# A minibinder against dehydrogenase/reductase SDR family member 6

The surface that the binder covers on dehydrogenase/reductase SDR family member 6 consists of an exposed strand edge, neighbouring helices and several loops. Nothing here comes from an experiment: the structures and all effects on binding are a model's predictions.

Target sequence: MDTLTLCKNQRSYMVNIGSVGSFIGQAQTPAYITSKHAVLGLSRSIALDYAADGLRCNCVCPGITDTPMLRYHLSTTPDPEATLANRLSRVPTGVAITPIDIARAVRYLSCEDSAGVTGTSLVVDGAYITPAEWETVGQTKFMEQS

Starting binder, 76 residues: MKTIEEIIAEVIANPDADNQTYDYEDYTVRVQKSVVTDEDGEIESVKALIIIEWKDEDGELKSRSIFINISYFYRQ

A model of the two together, with the target as the first chain:
């Protein structure tokens, strides 16, 4: 039994950080959206190629997340609180995702509790990208009447 | 003492922070990062390896690794 065989039988966990931008677009951000779509594709490919070696590879896809980077960008606006509220206006939970929310997803995908999970994506976004058809007034009234 | 979740959260929140080692009585956690920047000095990607080491009941050294890959190209 060689060293490579022993290493291949050791279960390992890899978590890629995607984004809701792995699934949807955003105007004026082609490089970002392209990179996040690519990360999801890479995650799936790695999961398939290394599953038999004991690797589990998954992609956590956050929505709007409260980070120092977000806080810095907010601080450059005339009214940071109003700017944040506007960005969160389409998030059904009404609050930004936190780094700890993401960390909990990463931890779950990095332990034996998730041994059967590989090649998937876990969206952590407060339902931000769940709705579509409720975003226009006319469509909403049609759906409510049906 | 920081939990593993808190250590992961710090990596998510500030991926360009320095490498860290947490030595606890029963285990150690090492955070090792590889940061790639573009021509303007902006962070393009971060790969973080979190290595957890402990001794089992028989005294054998065991380890686990969490690998986190974060890409940046444009921030909102």
């Amino acid at each position: 039994m060689d060293t490579l065989t022993l290493c291949k039988n050791q279960r390992s966990y890899m978590v890629n950080i995607g984004s809701v931008g792995s699934f949807i677009g955003q105007a004026q951000t082609p490089a970002y959206i392209t990179s996040k779509h690519a990360v999801l594709g890479l995650s799936r490919s790695i999961a398939l190629d290394y599953a038999a070696d004991g690797l589990r590879c998954n992609c956590v896809c956050p929505g709007i997340t409260d980070t120092p980077m977000l806080r810095y960008h907010l601080s450059t606006t005339p009214d940071p609180e109003a700017t944040l509220a506007n960005r969160l206006s389409r998030v059904p939970t009404g609050v930004a995702i936190t780094p700890i929310d993401i960390a909990r997803a990463v931890r779950y995908l990095s332990c034996e509790d998730s041994a059967g999970v590989t090649g998937t994506s876990l969206v952590v976004d407060g339902a931000y990208i769940t709705p579509a058809e409720w975003e226009t007034v006319g469509q909403t009234k049609f759906m409510e009447q049906s | 003492m920081k939990t593993i979740e808190e250590i992961i959260a710090e990596v998510i929140a500030n991926p360009d922070a320095d490498n860290q080692t947490y030595d606890y009585e029963d285990y150690t956690v090492r955070v090792q990062k590889s940061v790639v920047t573009d021509e303007d000095g902006e962070i393009e990607s971060v790969k973080a390896l979190i290595i957890i080491e402990w001794k089992d009941e028989d005294g054998e050294l065991k380890s686990r690794s969490i690998f986190i890959n974060i890409s940046y190209f444009y921030r909102q």

The binder's first helix lies against the target helix running from Pro99 to Ser110. Its fourth strand pairs with the target strand around Tyr13 to Ile17, and its C-terminal loop reaches toward target Ser35 and Lys36. Each mutant carries replacements in the binder and is compared with the running best, initially the starting design.

## I8V/A9G/R75L

This mutant is predicted to be severely damaging. In the binder helix, Val8 keeps target Ala103 and Val106 but no longer reaches Arg107, and Gly9 gives up alanine's packing against target Pro99 and Ile100. In the loop, Leu75 loses arginine's contact with target Met69. Smaller side chains probably loosen the helix's fit, and glycine also favors helices less than alanine.

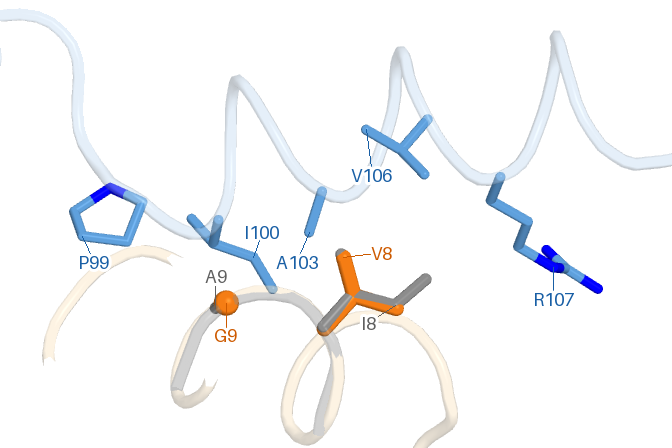
I8V and A9G beside target Pro99, Ile100, Ala103, Val106 and Arg107, with old side chains gray, new ones orange and target residues blue. Only one of the repeated predictions is pictured each time, with dashes for its possible hydrogen bonds; only those that persist from model to model count as bonds in the text.

## I66F/N69W/Q76G

Together these replacements are predicted to be tolerated, and the running best stands. On the binder strand, Phe66 adds target Tyr13 to its Ser110 contact. Trp69 keeps the backbone pairing and trades asparagine's hydrogen bond to target Asn16 for packing on Val39 and Leu42. Terminal Gly76 lets go of target Gln26, so the gains and losses may cancel.

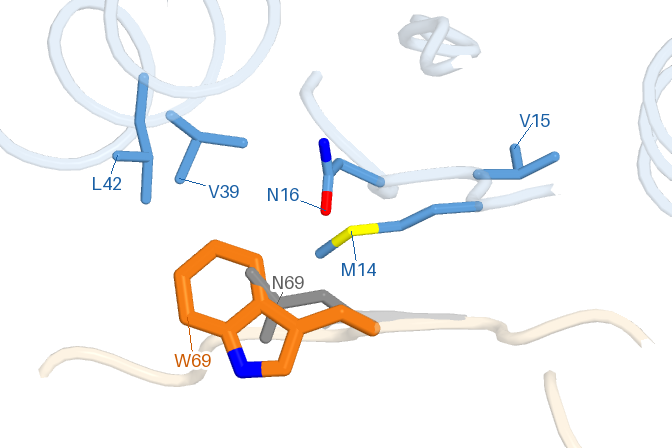
N69W with target Met14, Val15, Asn16, Val39 and Leu42.

## E5W/E6D/S65T

The predicted effect is strongly negative. Binder Glu5 forms salt bridges with target Arg104 and Arg107, whereas Trp5 only rests on Arg107, which binder Ile8 now stops contacting. Binder positions 6 and 65 hardly engage the target before or after, making the lost charge pairing the likeliest cause.

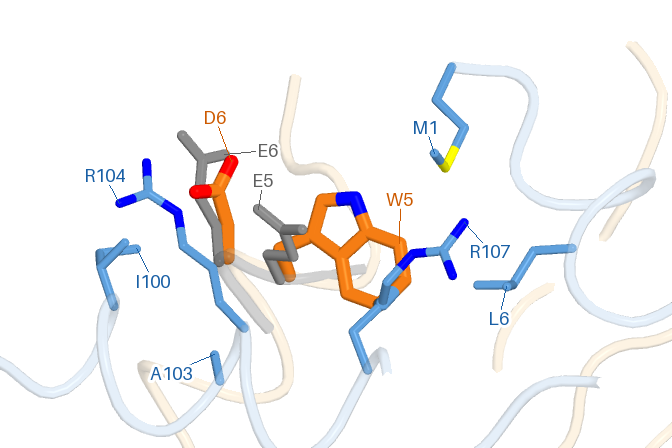
E5W and E6D near target Ile100, Ala103, Arg104 and Arg107.

## S63D/R64T/F67Y

Predicted binding is essentially unchanged, and nothing is carried forward. On the binder strand, Asp63 makes no lasting contact, and Thr64 drops arginine's hydrogen bond to the backbone of target Ser110. Tyr67 retains target Met14 and the backbone bond to Val15, though not that to Tyr13. These lost bonds appear dispensable here.

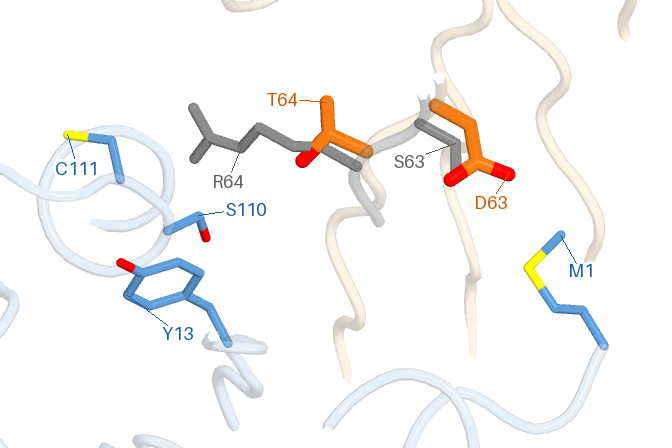
R64T and S63D near target Tyr13, Ser110 and Cys111.

## I12Q/R64E/F73Y

This combination is predicted to destabilize the complex greatly. Binder Ile12 sits against target Pro99 and Ile102; Gln12 keeps only Ile102. Glu64 loses the bond to target Ser110, and Tyr73 keeps target Ser35 but leaves Ala31. Since losing the Ser110 bond was tolerated with Thr64, suspicion falls on a polar amide in a hydrophobic site, although the charge reversal at 64 may contribute.

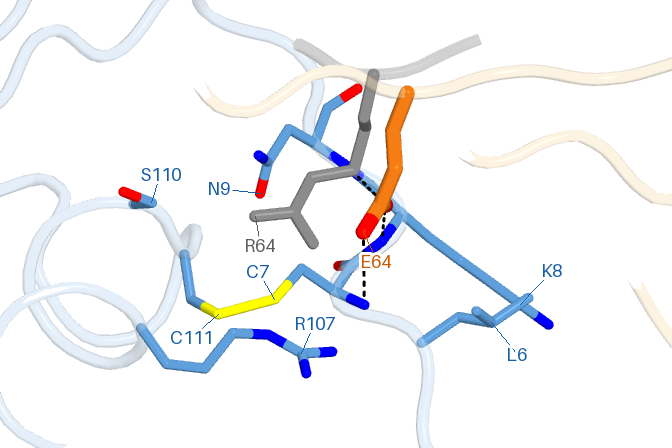
R64E near target Cys7, Arg107, Ser110 and Cys111.

## E5F/I12F

The pair is predicted to be damaging. Binder Phe5 spreads over target Ile100, Ala103, Arg104 and Arg107 but cannot form glutamate's salt bridges. Phe12 adds target Ile17, Ala103 and Val106 to isoleucine's partners, while binder Arg64 loses its Ser110 bond. The wider packing apparently does not repay the lost charge pairing, or the rings fit poorly.

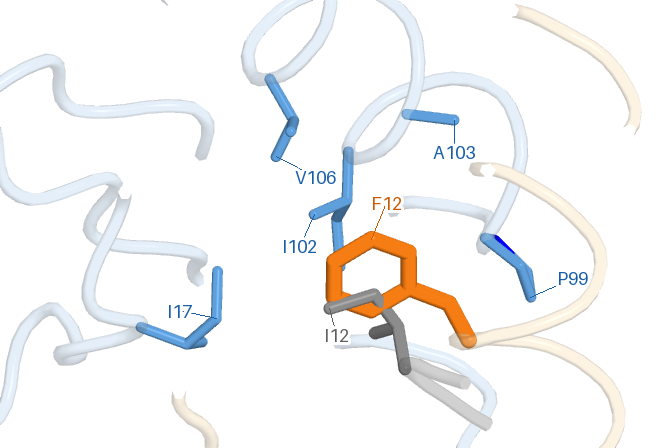
I12F among target Ile17, Pro99, Ile102, Ala103 and Val106.

## Y74K/R75F

The predicted effect is neutral, so the starting design remains the running best. Binder Tyr74 only grazes target Thr29 and Tyr32, and Arg75 lies on target Met69. Neither new side chain finds a stable partner, and the binder shifts on the target. This stretch of loop seems to contribute little in its starting form.

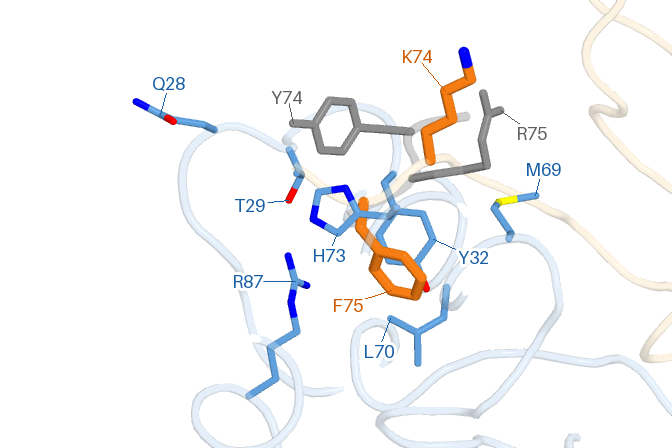
R75F and Y74K near target Thr29, Tyr32 and Met69.

## I12E/N69D

These replacements are predicted to be highly damaging. The model cannot place the binder reliably, so there are no new contacts to read. Binder Ile12 ordinarily meets target Pro99 and Ile102, and binder Asn69 lies in the paired strand beside target Asn16. The cost of removing water from a carboxylate at either site is a plausible explanation.

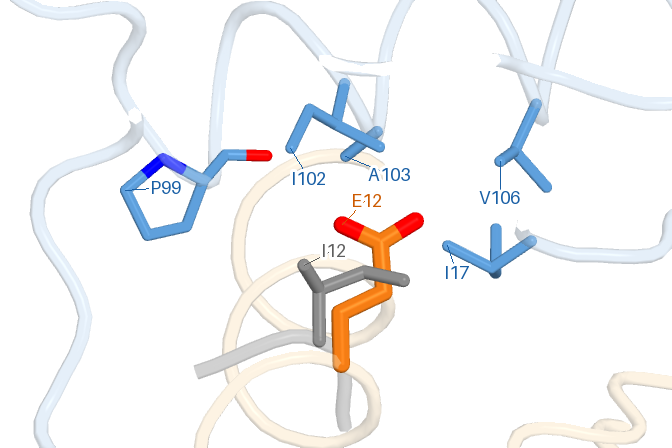
I12E with target Ile17, Pro99, Ile102, Ala103 and Val106.

## I8M/Y72L

This mutant is predicted to destabilize the complex. Binder Met8 meets the same target residues as isoleucine, Ala103, Val106 and Arg107, and loop position 72 has no lasting contact as tyrosine or leucine. Binder Arg64 moves from target Ser110 to Lys8 and Asn9. The contacts offer no clear explanation.

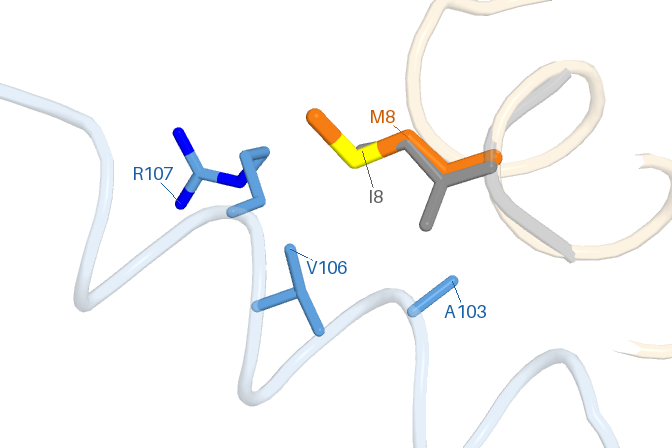
I8M against target Ala103, Val106 and Arg107.

## D18Y/S63A/R75E

This set is predicted to be advantageous and becomes the running best. Binder Glu75 lies on target Thr29, where arginine lay on Met69. Tyr18, in the binder's first strand, stays off the target like the aspartate before it, and Ala63 only brushes target Arg11. Binder Ser65 gains a backbone bond to Arg11, while binder Asn69 loses its packing on Asn16. Longer strand pairing may explain the gain, but no single replacement can be credited.

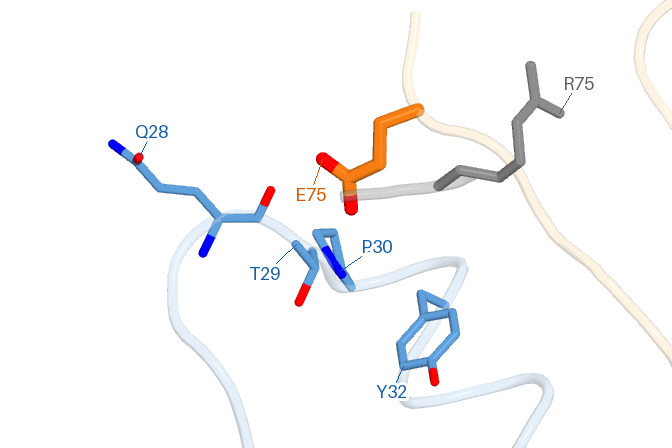
R75E near target Gln28, Thr29, Pro30 and Tyr32, with the old binder laid onto the new pose.

## I4Q/A9I/I66Y

The predicted effect is negative and large, with no dependable placement of the binder. In the running best, binder Ile4 rests on target Arg107, Ala9 on Pro99 and Ile100, and Ile66 on Ser110. Because a ring was tolerated at 66 earlier, crowding at 9 or lost hydrophobic contact at 4 seems the likelier cause.

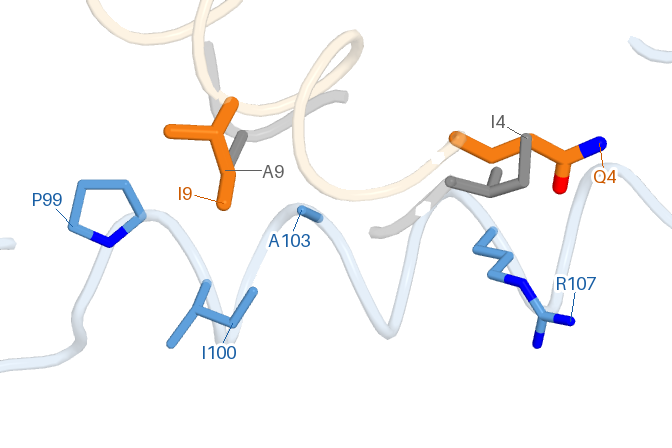
A9I and I4Q with target Pro99, Ile100, Ala103 and Arg107.

## A9V/L61S

The complex is predicted to be destabilized. Binder Val9 keeps target Ile100 but exchanges Pro99 for Ala103, and position 61 is off the interface either way. Binder Glu5 pairs with target Arg104 instead of Arg107, and binder Ser65 loses its backbone bond to Arg11. A branched side chain may nudge the helix out of place where alanine lets it sit close.

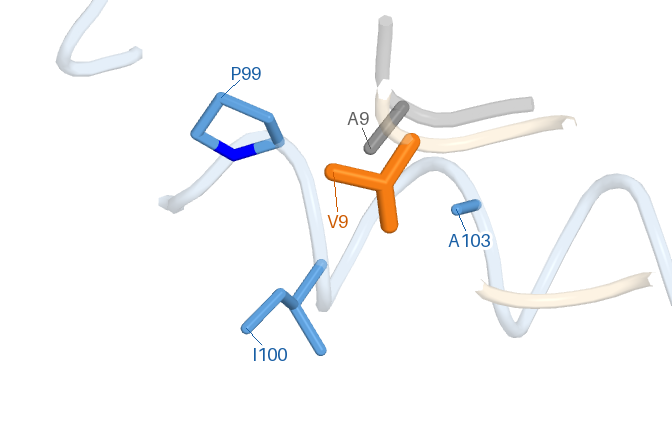
A9V against target Pro99, Ile100 and Ala103.

## I70L/Y72A

The predicted effect is positive, and this mutant takes over as the running best. Binder Leu70 keeps isoleucine's contact with target Ile17. Unlike the unengaged tyrosine, Ala72 packs against target Val39, and its backbone takes over the bond to Lys36 from binder Ser71. Binder Phe73 leaves target Ala31 and Ser35 to lie against Ile17 and bond to its backbone. The replacements probably let the loop settle closer, though their shares cannot be separated.

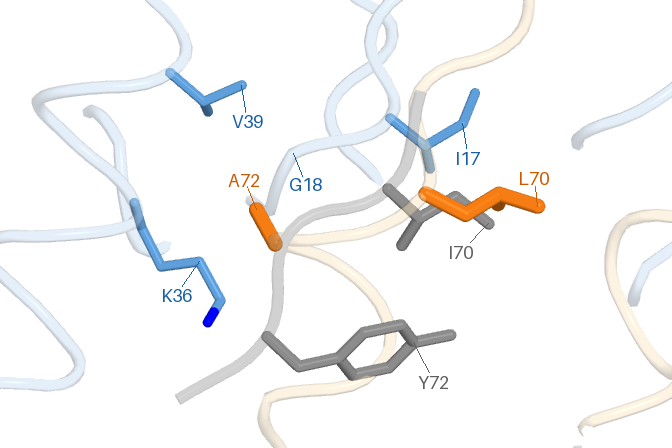
Y72A and I70L with target Ile17, Gly18, Lys36 and Val39.

## I8M/A63S/E75I

These replacements are predicted to be tolerated, without displacing the running best. Binder Met8 again matches isoleucine's contacts, and Ser63 gains a backbone bond to target Gln10. In the running best, binder Glu75 now hydrogen-bonds to target Ser35 and forms a salt bridge with Lys36; Ile75 keeps only a backbone bond to Lys36. Either those side-chain interactions matter little or the new bond offsets them.

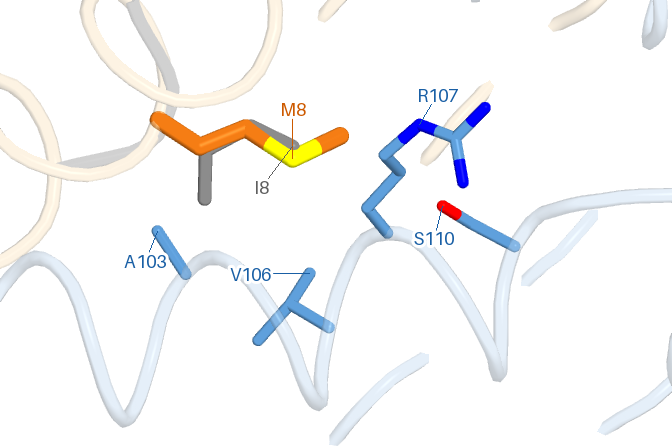
I8M beside target Ala103, Val106, Arg107 and Ser110.

## E5P/I8M/N69I

Severe damage to binding is predicted. Binder Pro5 still touches target Arg107 but forms no salt bridges, and proline can distort a helix. Met8 keeps the usual contacts. Ile69 preserves the strand pairing but loses the hydrogen bond to target Asn16, and binder Ala72 leaves Val39. Met8 and loss of the Asn16 bond have each appeared in tolerated mutants, which points toward Pro5.

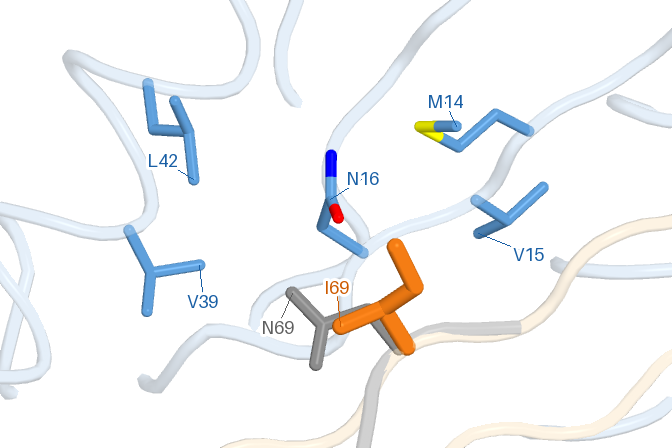
N69I with target Met14, Val15, Asn16, Val39 and Leu42.

## I8M/R64K/A72G

No appreciable change in binding is predicted, and the running best is kept. Binder Met8 packs as before. Lys64 retains target Tyr13 and the Ser110 bond but gives up Cys7 and Cys111. Gly72 loses alanine's hold on target Lys36 and Val39, and binder Phe73 loses its backbone bond to Ile17. The contacts do not explain why these losses cost so little.

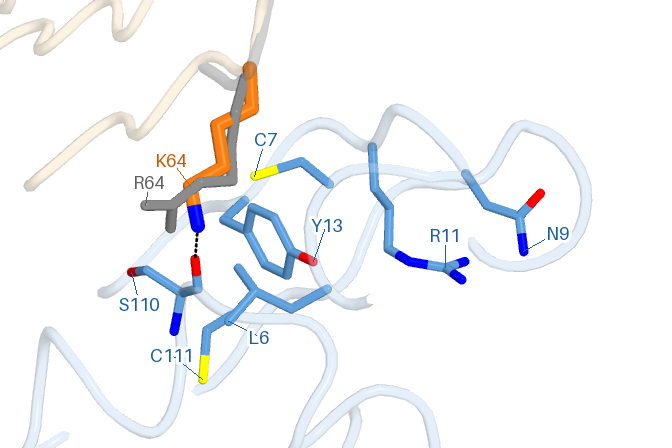
R64K near target Cys7, Tyr13, Ser110 and Cys111.

## W54I/E75V

This pair is predicted to be damaging. Trp54, in the binder's third strand, lies against target Lys8 and Asn9, which the smaller isoleucine does not engage. Val75 loses glutamate's bonds to target Ser35 and Lys36 and merely skims Tyr32. Since Ile75 was tolerated, the cause may be the missing tryptophan, or the backbone bond to Lys36 that Ile75 kept.

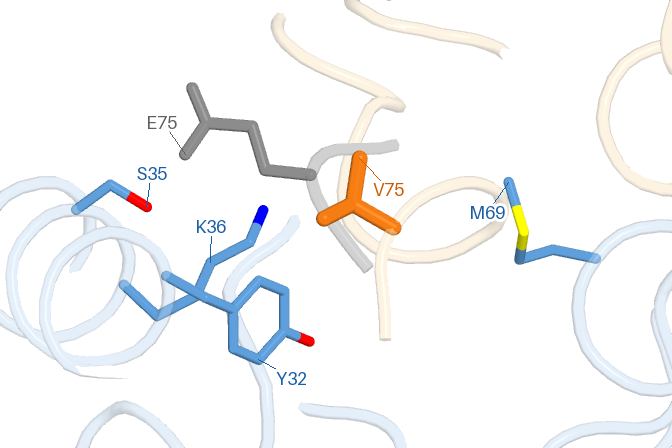
E75V near target Tyr32, Ser35, Lys36 and Met69.

## I12L/I52T/A63I

The predicted effect is negative. Binder Leu12 meets target Pro99, Ile102 and Ala103 just as isoleucine does, and position 63 remains marginal. In the third strand, Thr52 loses isoleucine's packing on target Leu6. Binder Trp54 also leaves target Asn9, and binder Arg64 loses its bonds to Cys7 and Ser110, suggesting a looser hold on the target's N-terminal segment.

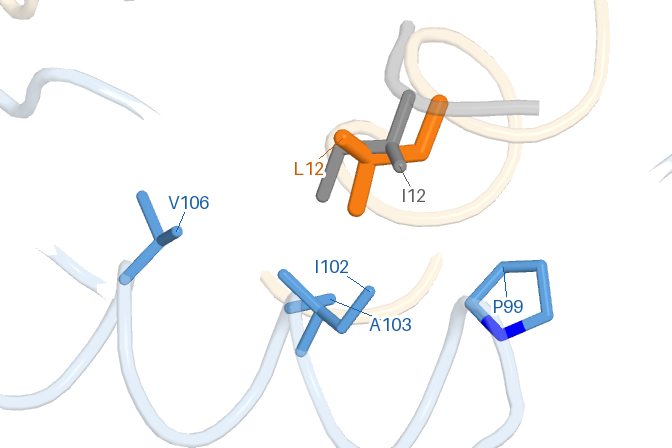
I12L against target Pro99, Ile102, Ala103 and Val106.

## What this target wants

The best design overall carries D18Y/S63A/I70L/Y72A/R75E. Its interface is modelled with confidence, and its predicted binding is much better than that of the starting design.

Final binder: MKTIEEIIAEVIANPDAYNQTYDYEDYTVRVQKSVVTDEDGEIESVKALIIIEWKDEDGELKARSIFINLSAFYEQ

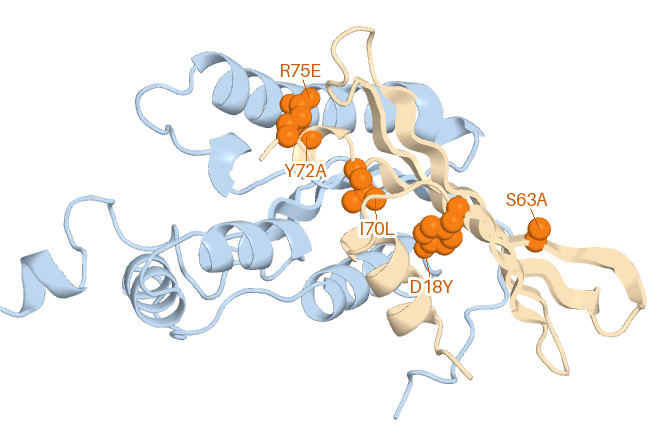
The whole final complex, with the target pale blue, the binder pale orange and side chains that differ from the start as orange spheres.

Every mutant combines replacements, so preferences at single positions are inferences. On the binder helix, the predictions favor Glu5 facing target Arg104 and Arg107, isoleucine or methionine at 8, alanine at 9, and isoleucine at 12 against target Pro99 and Ile102. Every mutant that alters 5, 9 or 12 is predicted to bind worse. Avoid removing the charge at 5, changing the size of 9, or making 12 polar or aromatic.

Along the fourth strand, the predictions favor backbone pairing from binder Ser65 to Asn69 with target Arg11 to Ile17. Side chains here have more freedom, with rings tolerated at 66, 67 and 69, although acids at 64 and 69 occur only in strongly destabilized mutants. On the third strand, large hydrophobic residues at 52 and 54 appear worth keeping against target Leu6, Lys8 and Asn9.

In the binder loop, the predictions favor Leu70 together with a small residue at 72, an arrangement that brings binder Phe73 against target Ile17, Pro62 and Ile102. Glu75 suits target Ser35 and Lys36, but its charge appears less important than that of binder Glu5.